The target is small ribosomal subunit protein uS9 from the Patescibacteria group.

Target sequence: MSATATTKKYIEAVGRRKTAIARVRITEGGNGFVVNERALAEYFPTESLQNTALEALTVTNQKGTFGVSAKVVGGGVSAQAEAIRHALARSLVKYDEELRKELKPVGFMKRDPRSVERKKFGLKKARRASQWSKR

Starting nanobody (VHH), numbered sequentially along the chain: EVQLVESGGRLVRTGGSLRLSCAASGFTFRTLTMGWFRQAPGKEREVVAAIFEGSGFTWHADFVKGRFTISRDNAKNTVYLQMNSLKPEDTAVYYCAAFVTTSGGTPTEYWGQGTQVTVSS

In silico complex, binder last:
């Protein structure tokens, strides 16, 4: 048992976007995704925002592997979802450095992914149309 | 009602130190996440440091890491920013902000009026 004897082990990281700041903690084997003590779907009412917050897990095929808790402050709701995505990406790399290979090309290791050649698509559109885990 | 009162900004020389204070009233202190932000002329406001509610986890932006330290005094409901090794590029208006989580959405933001920090060569 290499884990500490004190508590369940978690990995945490901070992400940010504009004035939004997110602190994310991931716990292997946990379940659930909580933002500011509310379920993800309660905190972010649209599927687009929910998908943005989850995106680091989606692109690394890590959905279901971790319990996630996030505290997020500042900015508007879109910036908050992006800050969580940034924090999740950073926490996943702390968990397994090899995941950087999947996260860096899509720009999630940067606090403002718009500076990467953006795959825009539509985004925006299409609200919940993209349940696609790959892009 | 929620109020933030900032103090401590002034002119200091390069390499000097300064401590900013932000007294918060109208909150249950342990439910506050607070942060220091700054805005230099011609630049966007940026987060400098934050202290999160609960355990008091602290975070500092890379551009101030090792030089600035955020801290909190629960007895005084006051958050501090200790700024050491100041550089001219630290010149900015510094803002204290508090973020109060309410049900149903984005936390409510409260901001101080800002305090000017000027670092001379």
């Amino acid at each position: 048992m290499s884990a500490t004897a004190t508590t369940k082990k978690y990995i945490e990281a901070v992400g940010r976007r504009k004035t939004a700041i997110a602190r994310v903690r991931i716990t292997e084997g946990g379940n659930g995704f909580v933002v500011n003590e509310r379920a993800l779907a309660e905190y972010f009412p649209t599927e687009s925002l929910q998908n943005t917050a989850l995106e680091a897990l989606t692109v690394t095929n890590q959905k279901g592997t971790f319990g996630v808790s996030a505290k997020v402050v500042g900015g508007g709701v879109s910036a908050q979802a992006e800050a969580i995505r940034h924090a999740l990406a950073r926490s996943l790399v702390k968990y397994d450095e090899e995941l950087r290979k999947e996260l860096k090309p899509v720009g999630f290791m940067k606090r403002d992914p718009r500076s990467v050649e953006r795959k825009k698509f539509g985004l925006k559109k299409a609200r919940r149309a993209s349940q696609w885990s790959k892009r | 009602e929620v109020q933030l009162v900032e103090s401590g900004g002034r002119l200091v020389r390069t390499g000097g130190s300064l401590r900013l204070s932000c007294a918060a009233s109208g909150f249950t202190f342990r439910t506050l996440t607070m942060g220091w932000f700054r805005q230099a002329p011609g630049k966007e406001r940026e987060v400098v440091a934050a202290i999160f509610e609960g355990s008091g986890f602290t975070w500092h932006a890379d551009f101030v890491k090792g030089r600035f330290t955020i801290s909190r005094d629960n007895a005084k409901n006051t958050v501090y920013l200790q700024m050491n090794s100041l550089k001219p590029e630290d010149t900015a208006v510094y803002y204290c902000a508090a973020f109060v989580t309410t049900s149903g959405g984005t936390p409510t933001e409260y901001w101080g009026q800002g305090t000017q920090v000027t670092v001379s060569s």

All structures and effects below are computed predictions, and none has been confirmed by experiment.

## Round 1: T106N

With T106N in the binder's CDR3, predicted affinity falls relative to the starting design. T106 lies at the edge of the interface, grazing target Y43, V77 and Q80. Asparagine is more polar and lacks threonine's methyl group, which may suit this partly hydrophobic spot less well, but the variant has no reliable pose to confirm this.

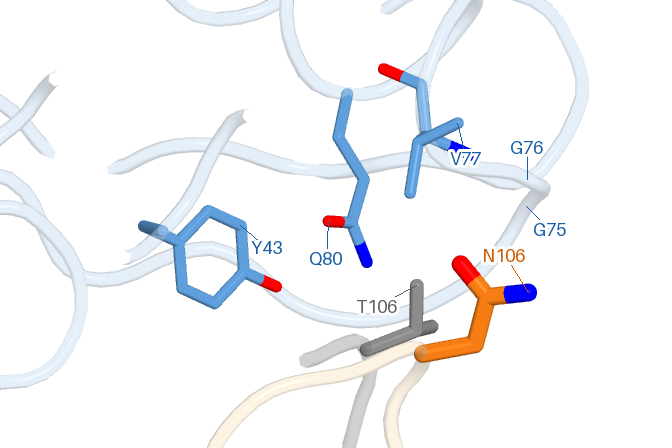
T106N near target Y43, V77 and Q80, with the old side chain in gray, the new one in orange and target residues in blue. Here and below, any dashes link polar atoms that lie close in one sampled model; the text counts only contacts that most of the models share.

## Round 2: F99R/T101L

The CDR3 pair F99R/T101L is strongly disfavored by the calculation. In the starting design, F99 rests against target V73 and G74, while T101 only brushes target N36. The variant cannot be placed with confidence. A charged arginine on a nonpolar patch is a plausible cause, although the two mutations are not tested separately.

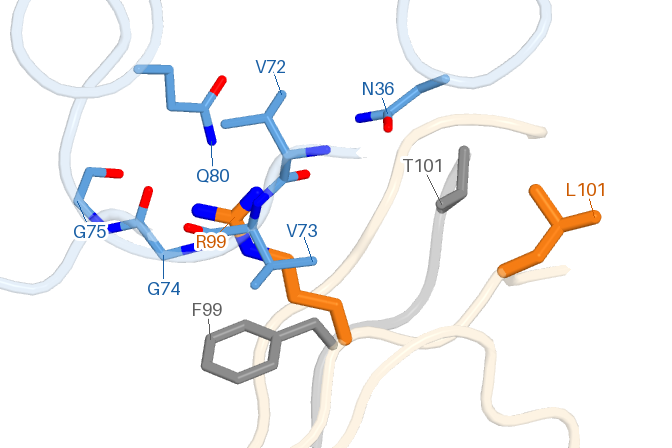
F99R/T101L laid onto the earlier pose, near target N36, V73 and G74.

## Round 3: F57W

Predicted affinity falls sharply with F57W in CDR2. Binder F57 lies across E12, V14 and R23 on the target's strands, and the tryptophan variant yields no dependable complex. Both side chains are aromatic, so the larger ring system probably fits this site poorly.

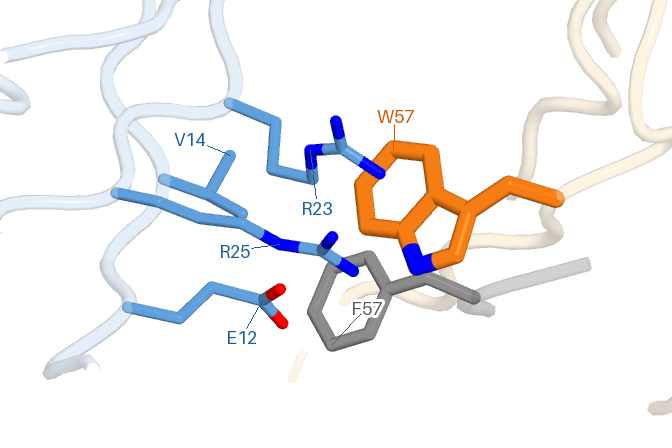
F57W beside target E12, V14 and R23.

## Round 4: P107L

The calculation strongly disfavors P107L in CDR3. The proline makes only light contact with target N36, Y43, V72 and Q80, yet its replacement leaves the binding mode uncertain. Proline restricts the backbone and may hold the loop in shape, or leucine may simply need more room than is available.

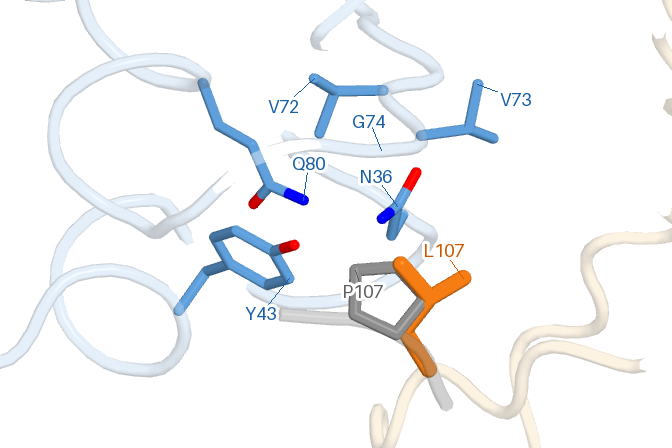
P107L among target N36, Y43, V72 and Q80.

## Round 5: F52M/S103N

F52M/S103N lowers predicted affinity. F52 in CDR2 sits against target R23 and K71, whereas S103 in CDR3 hardly reaches target R38. A flexible methionine may cover the long arginine and lysine side chains less well than a flat ring does. The variant has no trustworthy pose, however, and either mutation could be responsible.

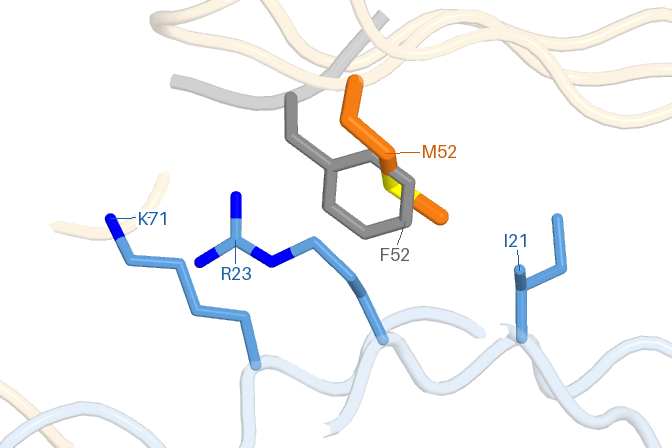
F52M with target I21, R23 and K71.

## Round 6: T106D

T106D is disfavored by the calculation, so the starting design remains the current lead. The mutation puts a negative charge where threonine skims target Y43, V77 and Q80, and no convincing complex results. Together with T106N, this suggests that added polarity is unhelpful here.

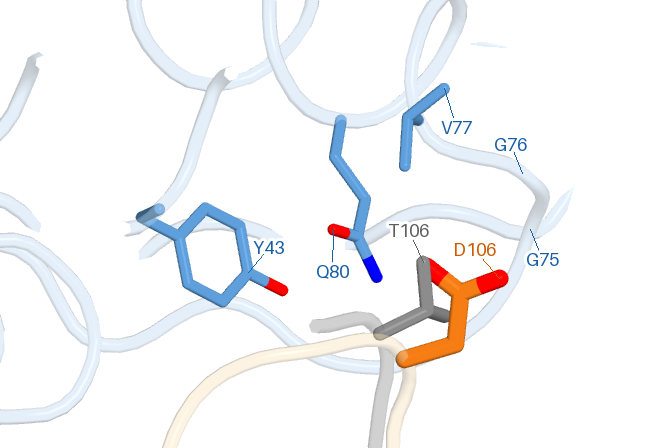
T106D near target Y43, V77 and Q80.

## Round 7: E109Q

With E109Q in CDR3, predicted affinity rises, and the variant becomes the current lead. Glutamate and glutamine both lie against target G74 and hydrogen-bond to the backbone of target G75, although the binder's pose shifts. The neutral amide probably suits this glycine loop better because it is less costly to bury than a carboxylate and can donate hydrogen bonds as well as accept them.

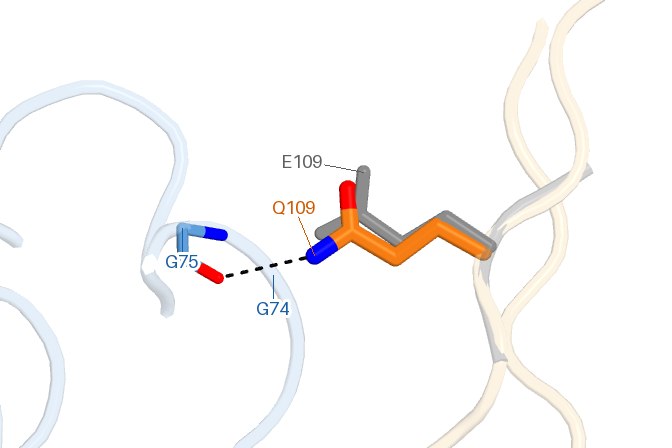
E109Q at target G74 and G75, with the old binder laid onto the new pose.

## Round 8: F52Y/E53W

Adding F52Y/E53W to the current lead makes predicted affinity fall steeply. In the lead, F52 contacts target I21, R23 and K71, and E53 forms a salt bridge with that same lysine. The mutations remove the acidic partner and add bulk at adjacent CDR2 positions. Crowding may explain why no reliable pose emerges, but the individual effects are unresolved.

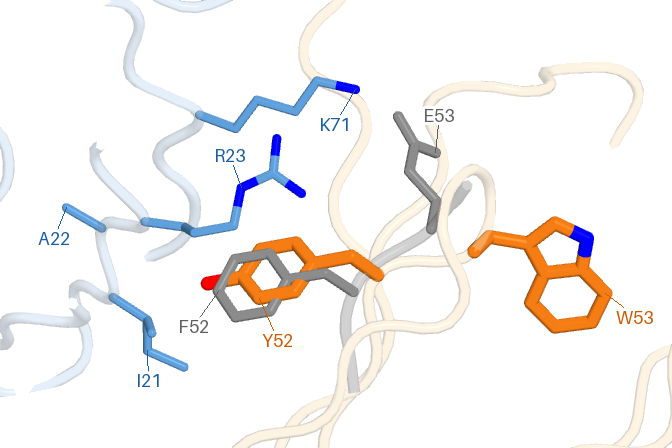
F52Y/E53W beside target I21, R23 and K71.

## Round 9: G105E

G105E in CDR3 is heavily disfavored by the calculation. G105 lies just within reach of target R38 and Y43. Glutamate could in principle pair with the arginine, but the variant has no well-defined placement. The loop may depend on glycine's small size or on backbone angles that other residues adopt poorly.

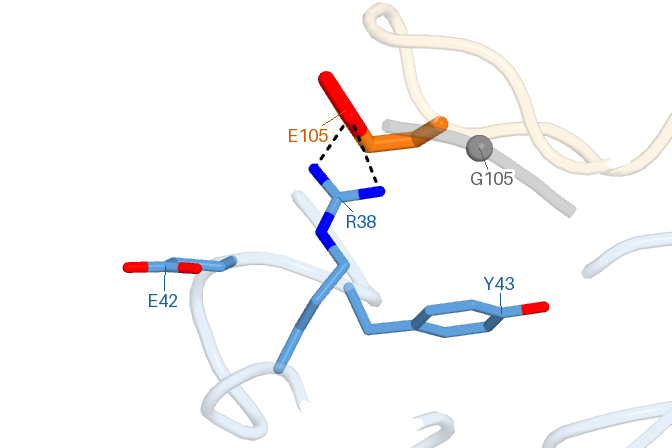
G105E near target R38, E42 and Y43.

## Round 10: F57W

F57W, now in the E109Q background, causes a large fall in predicted affinity. F57 still contacts target E12, V14 and R23 in the current lead, and tryptophan again leaves the complex uncertain. The same result in two backgrounds supports a size or shape limit at this position.

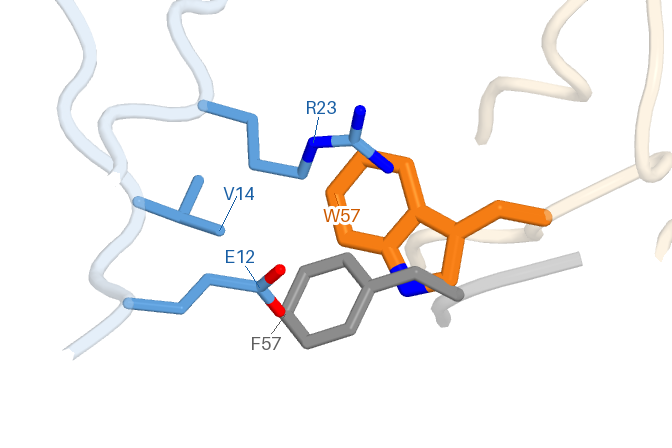
F57W with target E12, V14 and R23.

## Round 11: W59V/T106V

The calculation disfavors W59V/T106V. In CDR2, W59 covers target V14 and R16, whereas valine keeps V14 but trades R16 for I21. Binder position 106 moves from target Y43, against which it rests in the current lead, to target V77. The pose shifts, and binder E53 no longer leans on target K71. Losing the broad indole surface beside an arginine may contribute, though neither mutation is isolated.

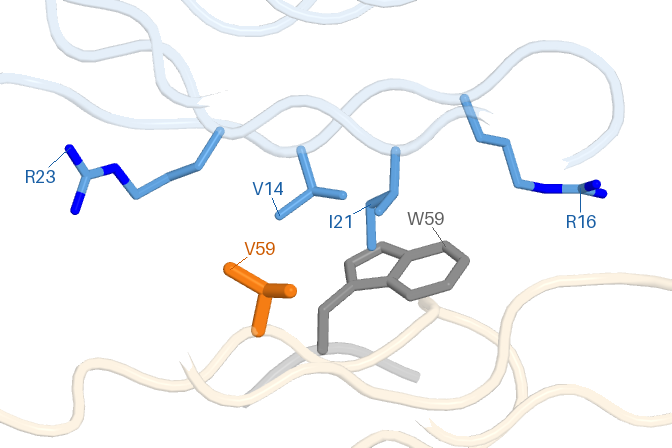
W59V near target V14, R16 and I21.

## Round 12: T106G/Q109E

Predicted affinity falls sharply with T106G/Q109E. Glycine gives up the contact with target Y43 and finds no stable replacement. In a shifted pose, binder E109 keeps the hydrogen bond to the target G75 backbone and adds one to target T19, but loses its packing against G74. The restored charge probably carries a cost, consistent with round 7, and glycine may also loosen CDR3.

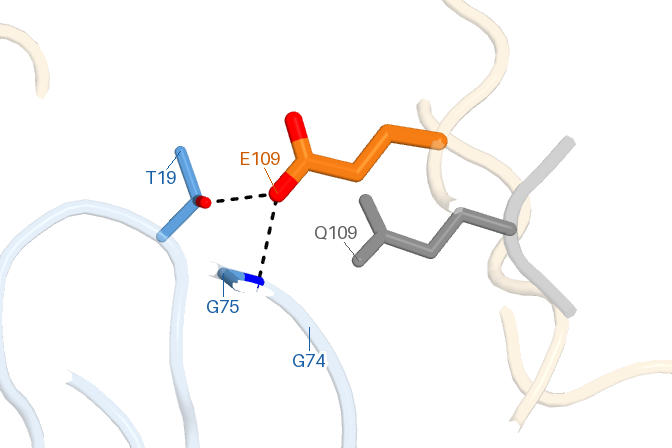
Q109E beside target T19, G74 and G75.

## Round 13: F52W/F99L

F52W/F99L is favored by the calculation and joins E109Q in the current lead. W52 retains the contacts with target I21, R23 and K71 and adds a hydrogen bond to the K71 backbone, plausibly through the indole NH that phenylalanine lacks. L99 stays on target V73 and exchanges G74 for N36.

The pose shifts as well. Binder R30 gains a salt bridge with target E37, binder L32 meets target N36, and framework F37 settles against target G74, while binder V47 loses contact with target R16. The gain may come from either mutation or from the broader fit that they produce together.

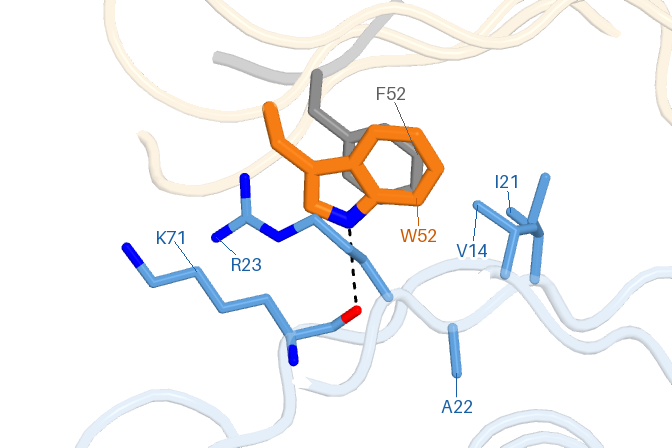
F52W with target I21, R23 and K71.

## Round 14: T33W

T33W in CDR1 lowers predicted affinity by a wide margin. The small threonine sits directly against target V73, which binder L99 also contacts. With tryptophan, no credible pose is found, suggesting that this part of the interface has little spare room.

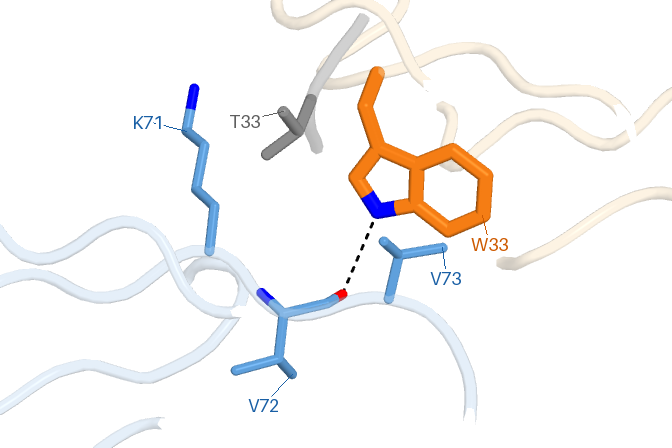
T33W next to target K71, V72 and V73.

## Round 15: T101I

With T101I in CDR3, predicted affinity rises, and the mutation is kept. Threonine grazes target E37 and R38, and isoleucine extends this light contact to N36. Elsewhere, binder Q109 gains a hydrogen bond to target Q80, and framework W111 meets target G74. Against these gains, binder E53 loses its salt bridge with target K71, and binder D62 approaches the like-charged target D112. The local contacts do not explain the result well, so the effect may be indirect.

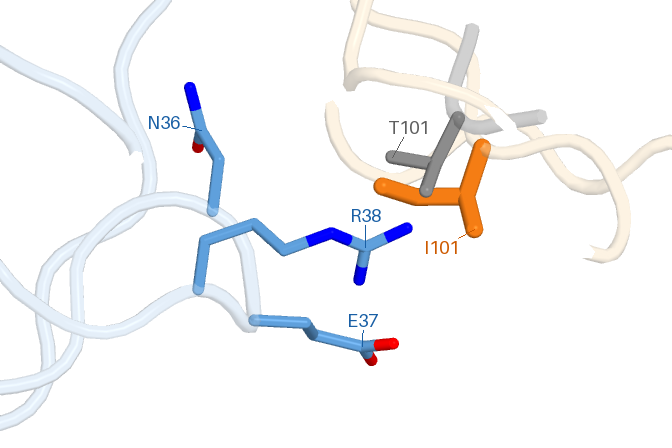
T101I near target N36, E37 and R38.

## Final design and target preferences

The best design overall carries F52W/F99L/T101I/E109Q, and its predicted affinity is far above that of the starting design. Its interface is modelled with confidence.

Final sequence: EVQLVESGGRLVRTGGSLRLSCAASGFTFRTLTMGWFRQAPGKEREVVAAIWEGSGFTWHADFVKGRFTISRDNAKNTVYLQMNSLKPEDTAVYYCAALVITSGGTPTQYWGQGTQVTVSS

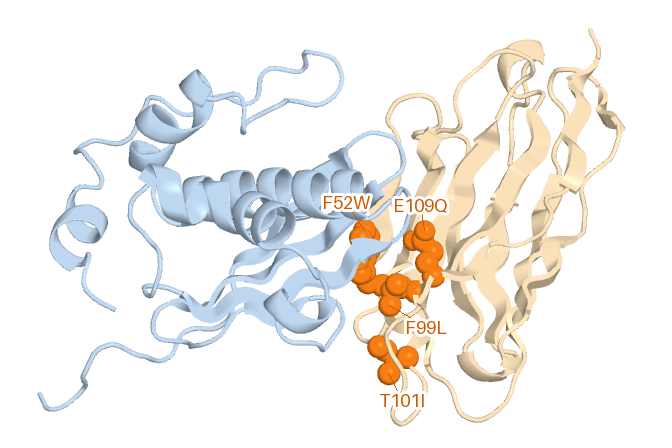
The whole final complex, with the target in pale blue, the binder in pale orange and the side chains that differ from the start as orange spheres.

The predictions favor an aromatic CDR2 across the target's strands: W52 on target I21, R23 and K71, F57 on target E12, V14 and R23, and W59 on target V14, R16 and I21. Around target V73, they favor a small T33 and a hydrophobic residue at binder position 99, with leucine supported only in combination with W52. At the target's G74–G75 loop, neutral Q109 is preferred to glutamate, and framework F37 and W111 add packing. Binder R30, L32, G105 and P107 engage the target's N36–R38 loop, with isoleucine preferred to threonine nearby at position 101.

The predictions argue against tryptophan at binder positions 33 and 57, glutamate in place of G105, leucine in place of P107, and asparagine or aspartate at 106. Arginine at 99, valine at 59, tryptophan at 53, and methionine or tyrosine at 52 also appear in disfavored variants, but only alongside a second mutation, so the case against each is less certain.